# Editing a minibinder along a strand of a fimbrial chaperone

A phenylalanine stood out at this site, partway along a strand of alternating polar and hydrophobic residues. It belonged to the target, a fimbrial chaperone protein from Pseudomonadales, and the binder was a 74-residue minibinder.

Target: MVLLPGLVSAAISINRTRLIVTQQEREASAQILNEGTQPVLIQTWVDTGDAQRQVEQIKAPFLVDPPVFRLDPGQSRQVRVLMVWPIEQLPQERESVFWFNVLEVPPKAESQQASNHLQISFRTRLKIFFRPQSVVQQLAGDVQHLTFMLRRDASGNAALSIHNPSPQYWSFDVLEVIAPDGTRVPLPPRMVAPGQSVEHPLNRSISQANWRVHFSTIDDLGVVHDEEKTLLPE

Starting binder: MEIEDDPDFSGIYYQLLARFTIEKNGYRATIRISISSNKETSREIRRKSIERLKEILKKEAGITDEEFEELLKQ

Predicted complex (target, then binder):
């Protein structure tokens, strides 16, 4: 049977789902593997949250090494993400977030008649957390957990409020509210920044207590931890 | 046209970017399909993204399955 082009011609995998750069280490690394059947040109960079910004316009506190390289099938390459700014230019009491990018650079177009054509590129983007020393020390002790509350607006519409009193970002895999009748309402699993809150409107009025939340968080190793809590009254 | 599965992405964020031109009536599009996942492999995400791209091009540009496969061969 002949090969089906476009299905498995390049399949980049990365050995991390996030990178943690501590103040002491000042770097992190990822291994990028070509599990596909074709050689691929890889471009890496760090962005500050605007995924659509041109690479040349990005000012980020990290350098990637190497920024461009070829991977043949079955090859892997380590890419280092190096903190190059003075640490004083970032908050010292909380984490900052950035994004590591891996682009499979598309081959150049060869259409000479300028007829129908399709150019595809695939880009992987994962979080970088810069962790100041004070945050590292705080995480070694007692860390305050997320707070989940039901709130009511002036119209009587319910919302789930999630507050993060900690100095770290919290990422979710699953987030859902469980009504007193047992109905499950899935919610977008939005990341919550240090000291911030995220609100999720619910299409329900609050009539009784005993609402619950089911959520899962993702730790530094990418491991998912499920929890369920009774929601606090307003 | 952009399609977002998880705009705040909780894990790895995958993006397929396609630039497409149909000579027949001058359609030009940039299509971005973005998926966030902790559980799916890059092969599976790539496959899903290409399938979504095909469905979009069939609906928006009126191409056939055969035309899509031909575009992929280049």
């Amino acid at each position: 049977m002949v090969l089906l082009p476009g299905l498995v011609s390049a399949a980049i995998s990365i050995n991390r789902t996030r990178l943690i750069v501590t103040q002491q280490e000042r770097e992190a690394s990822a291994q990028i593997l070509n599990e596909g059947t074709q050689p691929v040109l890889i471009q890496t960079w760090v962005d500050t949250g605007d995924a659509q910004r041109q690479v040349e316009q990005i000012k980020a506190p990290f350098l990637v090494d190497p920024p461009v390289f070829r991977l043949d099938p079955g090859q892997s390459r380590q890419v280092r993400v190096l903190m190059v700014w003075p640490i004083e230019q970032l908050p010292q009491e909380r984490e900052s977030v950035f994004w590591f990018n891996v682009l499979e650079v598309p081959p150049k177009a060869e259409s000479q008649q300028a007829s129908n054509h399709l150019q595809i590129s695939f880009r992987t983007r994962l979080k970088i957390f810069f962790r100041p020393q004070s945050v590292v020390q705080q995480l070694a002790g007692d860390v305050q957990h997320l707070t989940f509350m039901l709130r009511r607006d002036a119209s009587g519409n319910a919302a789930l409020s999630i507050h993060n009193p900690s100095p770290q970002y919290w990422s979710f895999d699953v987030l859902e509210v469980i009504a007193p009748d047992g109905t499950r309402v899935p919610l977008p699993p939005r990341m919550v920044a240090p000291g911030q809150s995220v609100e999720h409107p619910l299409n329900r009025s609050i009539s009784q207590a005993n609402w619950r939340v089911h959520f899962s968080t993702i730790d530094d190793l990418g491991v998912v931890h499920d929890e369920e809590k009774t929601l606090l009254p307003e | 046209m952009e399609i977002e599965d998880d705009p705040d992405f909780s894990g790895i964020y995958y993006q397929l970017l396609a630039r497409f031109t149909i000579e027949k009536n001058g359609y030009r599009a940039t299509i971005r399909i973005s998926i966030s996942s902790n559980k799916e492999t890059s092969r599976e995400i790539r496959r899903k993204s290409i399938e979504r791209l095909k469905e979009i091009l069939k609906k928006e540009a009126g191409i056939t399955d055969e035309e899509f496969e031909e575009l992929l061969k280049q």

The starting binder paired its second strand with target residues H117 to R125, while its helices reached toward that phenylalanine, F122, and nearby L118 and I120. All structures and effects on binding here came from computer prediction, not measurement. A script chose the edits, making each mutant from the best design so far, called the template.

## 1. G11A, T21A and L71R

This mutant was predicted to bind more weakly. Binder L71, in the second helix, had rested against target N116, H117 and L118. Arginine added a hydrogen bond to the N116 backbone but lost H117. Binder A21 kept its strand pairing, loop residue A11 only grazed the target, and the binder shifted. A charge may suit the L118 patch poorly, though no edit was isolated.

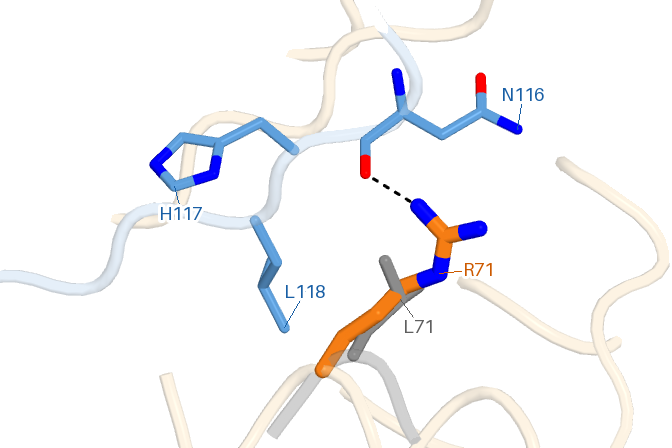
L71R near target N116, H117 and L118, with the old binder overlaid on the new pose (old side chain gray, new orange, target blue). Each close-up shows one of several predicted models, with close polar atoms joined by dashes; the text counts only contacts that most of the models share.

## 2. Y13L, Q15D and T21L

These edits were predicted to destabilize the complex severely. All lay in the pairing strand, where the original residues had made backbone hydrogen bonds to target R125, R123 and H117, respectively. The mutant could not be placed reliably, so no contacts explained the result. Aspartate's poor fit to β-strands was one possibility.

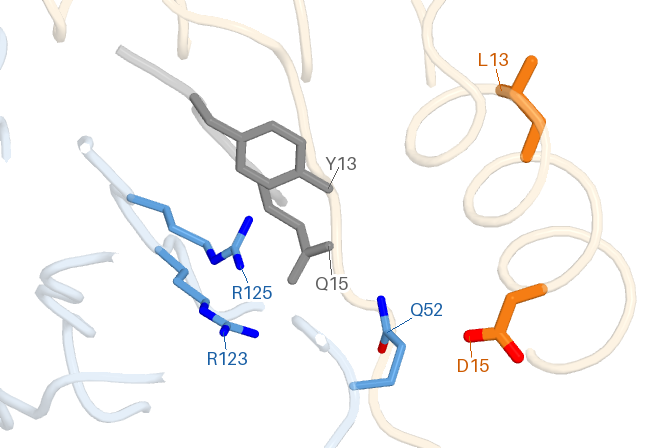
Q15D and Y13L near target Q52, R123 and R125, with the mutant overlaid on the template's pose.

## 3. F9D and L16T

Tighter binding was predicted, and this pair became the template. Binder loop residue 9 gave up its packing on target W99 but kept a backbone hydrogen bond to K127. In the strand, T16 still touched target F122 but no longer I120. Lost packing did not explain a gain. Aspartate may have suited the basic surroundings, or threonine the strand.

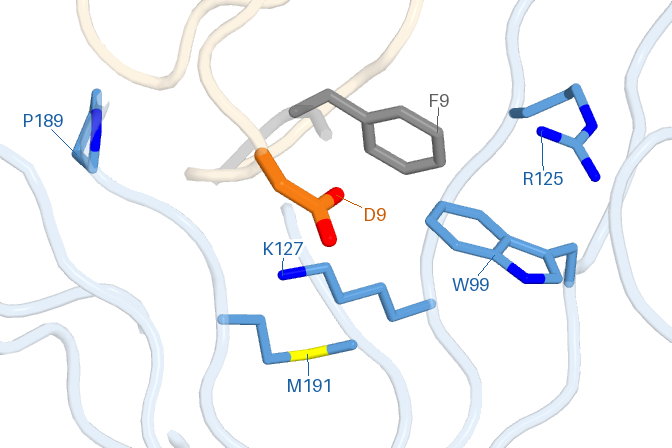
F9D among target W99, R125, K127, P189 and M191.

## 4. S42N

The mutant was predicted to bind far more weakly. Binder S42, in the first helix, had hydrogen-bonded to the backbone of target I12. Asparagine did too, but the binder moved and its D9 lost the bond to target K127. The larger side chain probably could not fit without displacing the binder.

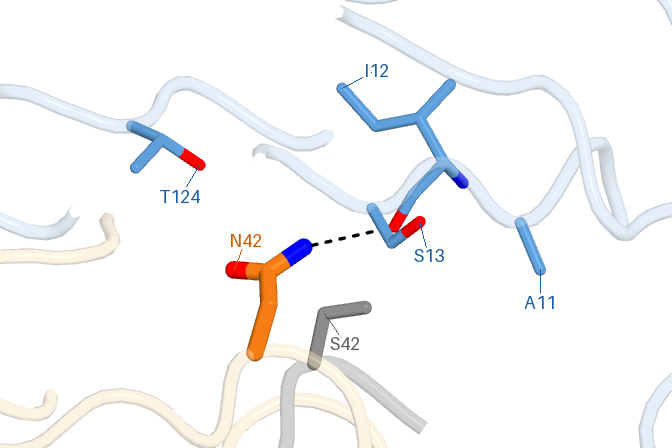
S42N beside target A11, I12, S13 and T124.

## 5. R32Q, N38V and E69R

Much weaker binding was predicted for this combination. Binder positions 32 and 69 only brushed the target, before and after, while loop residue 38 moved from target I218 to D173. The strand slipped out of register, with binder Q15 replacing Y13 as the backbone partner of target R125. No single edit could be blamed.

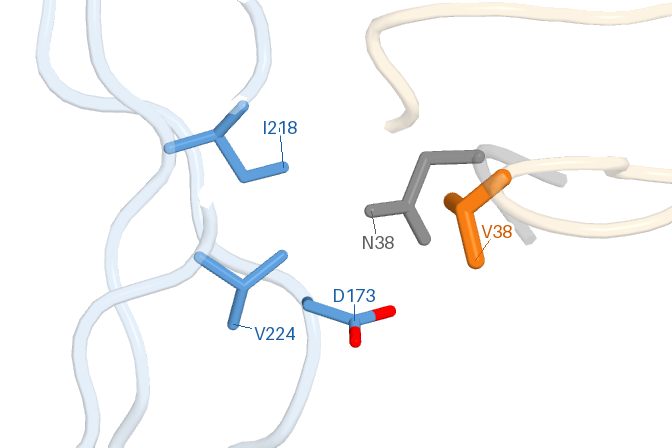
N38V near target D173, I218 and V224.

## 6. I22M

This edit was predicted to stabilize the complex and was carried forward. At the end of the pairing strand, either side chain made only marginal contact with target N116. The gains lay elsewhere: binder I50 and L53 settled onto target F122 and L118, and binder N38 hydrogen-bonded to the target's G222 backbone. Methionine may have helped indirectly, by letting the helix seat better.

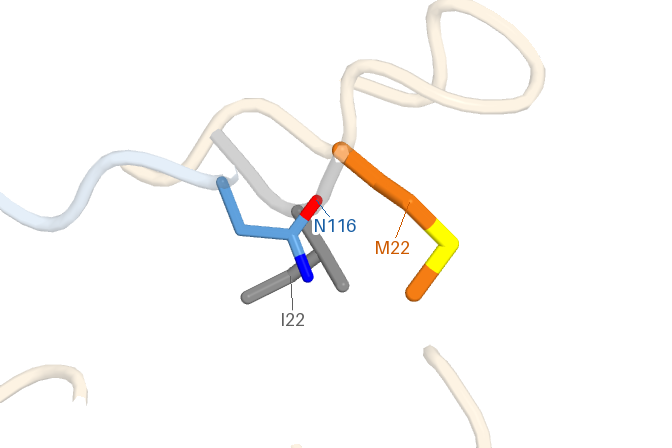
I22M beside target N116.

## 7. I12V, Y13I and L17F

The mutant was predicted to bind more tightly and became the template. Binder V12 kept its packing on target T17 and L126, and I13 kept both pairing and packing with R125. Binder F17 stayed paired with target S121 and added packing on R123, while binder S10 gained contacts with S171 and F172. Isoleucine favors strands, and aromatic rings lie well against arginine, but the credit could not be divided.

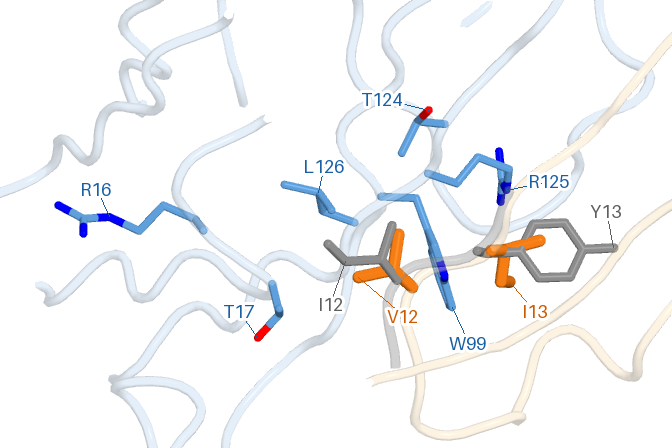
I12V and Y13I near target T17, T124, R125 and L126.

## 8. T21V

Predicted binding was essentially unchanged, so the template stayed. Valine kept the backbone pairing with target H117, although binder I13 lost its packing on R125. Threonine and valine share a branched shape, and the hydroxyl appeared dispensable.

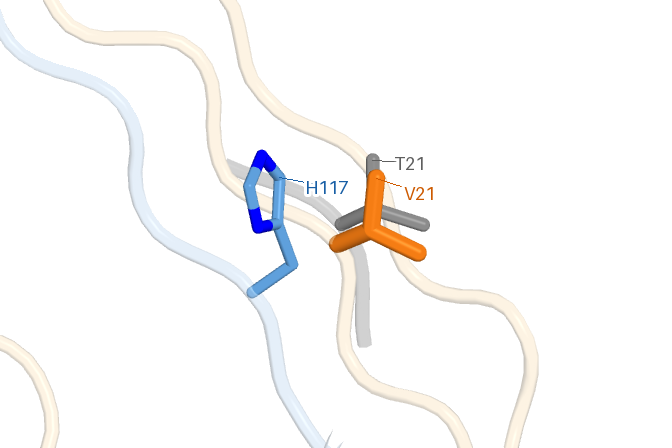
T21V beside target H117.

## 9. V12I, Q15A and M22E

Together these were predicted to destabilize the complex greatly. Binder V12 had touched target T17 and L126, Q15 had engaged R123 through backbone and side chain, and M22 had by now packed on N116. All lost steady contact as the binder moved and its Y27 paired with target H117. Earlier templates had carried I12, which made the other edits likelier causes.

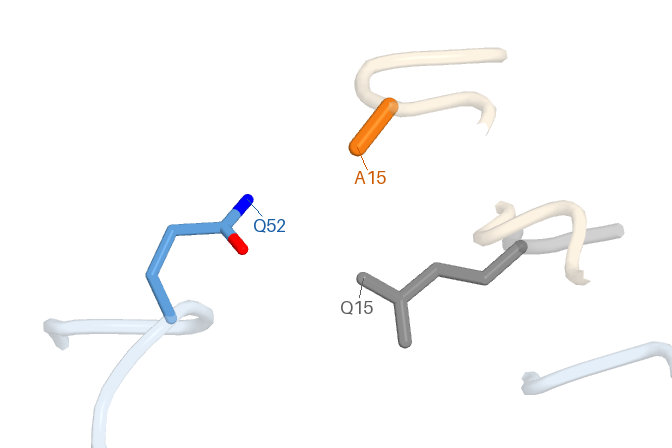
Q15A near target Q52, with the old binder overlaid on the new pose.

## 10. K39R

The edit left predicted binding about the same and was not kept. This binder loop position packed on target D173 and formed a salt bridge with it in both versions, suggesting that either positive side chain served.

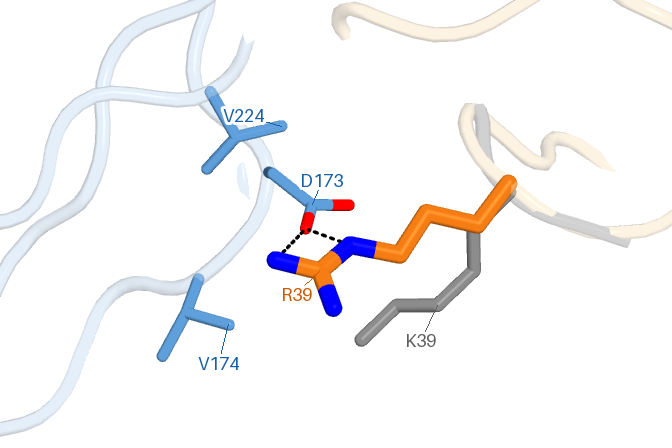
K39R near target D173, V174 and V224.

## 11. R19L

No clear change in binding was predicted, and R19 stayed. This strand residue had paired with target Q119 through its backbone, which leucine did equally well. Binder L72 gained a contact with target L7 and binder I13 lost its packing on R125, without apparent net effect.

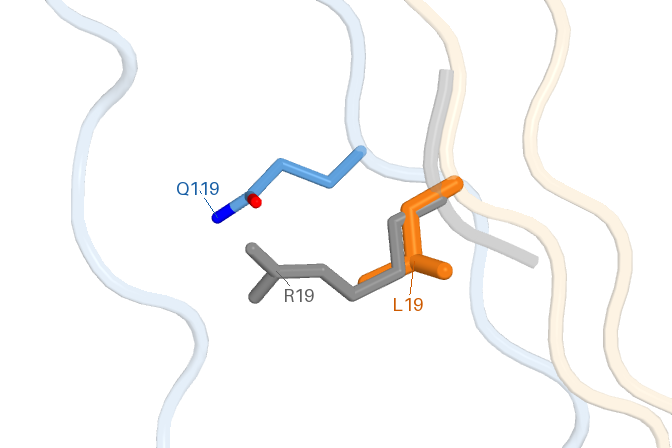
R19L beside target Q119.

## 12. R19L, T21V and K39R

Combined, these edits were again predicted to be neutral. The backbone bonds to target Q119 and H117 held, and binder V21 added packing on H117. Binder R39 kept its salt bridge to target D173 but lost the packing. The template was unchanged.

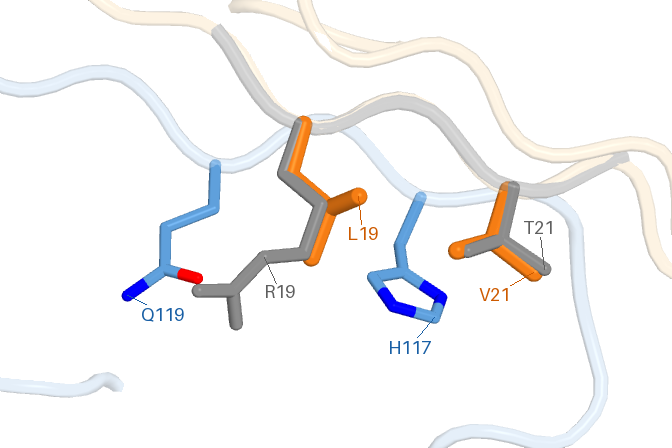
R19L and T21V beside target H117 and Q119.

## 13. Q15E

The mutant was predicted to bind about as tightly as the template, which was retained. Glutamate preserved pairing and packing with target R123 and turned the side-chain hydrogen bond into a salt bridge. The cost of stripping water from the charges may have offset their attraction.

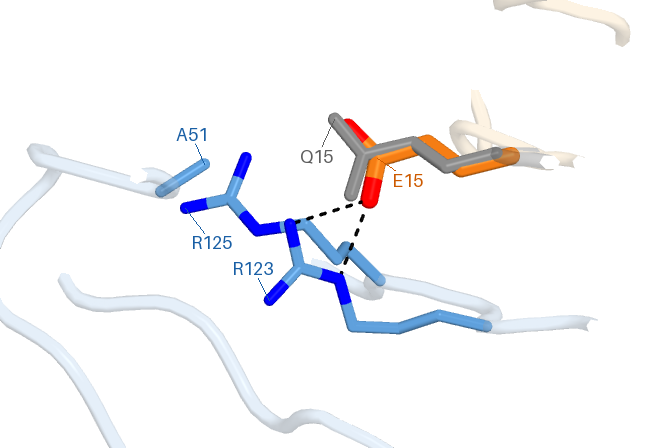
Q15E near target A51, R123 and R125.

## 14. T21V and S42L

Far weaker binding was predicted for this pair. Leucine could not make serine's hydrogen bond to the target's I12 backbone and packed on target I14 and T124 instead. The register slipped, pairing binder V21 with target Q119 rather than H117. Since T21V alone had been neutral, S42L was the likely cause, echoing S42N.

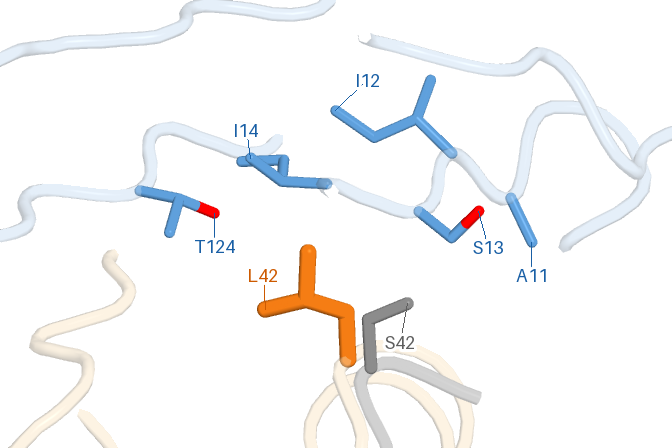
S42L among target A11, I12, S13, I14 and T124.

## 15. P7D

Predicted binding hardly moved, and the edit was not adopted. This proline in the binder's N-terminal loop had only skimmed target G49, W99 and K127, and aspartate made no lasting contact. Nearby, binder S10 lost its packing on target S171 and F172 but packed on P189.

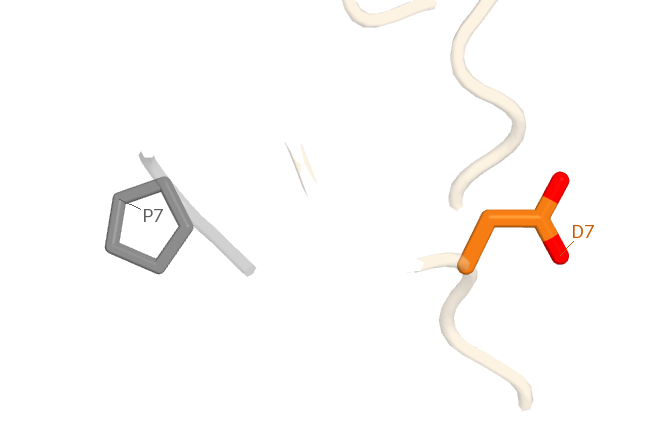
P7D, with the old binder overlaid on the new pose and no target residue close enough to draw.

## What this target wanted from a binder

The best design was mutant 7, carrying F9D, I12V, Y13I, L16T, L17F and I22M. It was predicted to bind far more tightly than the starting binder, with a confidently modelled interface.

Final binder: MEIEDDPDDSGVIYQTFARFTMEKNGYRATIRISISSNKETSREIRRKSIERLKEILKKEAGITDEEFEELLKQ

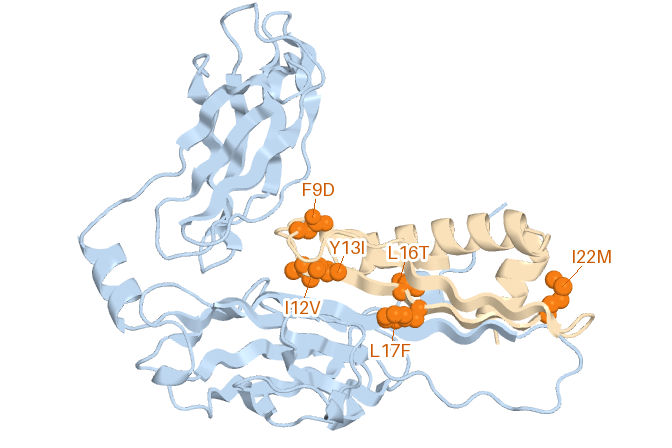
The final complex, with the target pale blue, the binder pale orange and side chains that differ from the start as orange spheres.

The predictions favored a strand held in register, with binder positions 13, 15, 17, 19 and 21 paired to target R125, R123, S121, Q119 and H117. Glutamine or glutamate suited position 15, the best design had isoleucine at 13 and phenylalanine at 17, and positions 19 and 21 tolerated hydrophobic replacements. Methionine was preferred to isoleucine at 22.

Hydrophobic binder residues F20, I50, L53, L57, F68 and L71 covered the patch formed by target L118, I120 and F122. Around it, binder D6 and D8 met target R190, binder R46 met E104, and lysine or arginine at 39 met D173.

The clearest thing to avoid was enlarging binder S42, where the predictions favored a small hydrogen-bond donor against the target backbone. Aspartate or alanine at 15, valine at 38, glutamate at 22 and arginine at 71 also deserved caution, though each appeared only alongside other edits.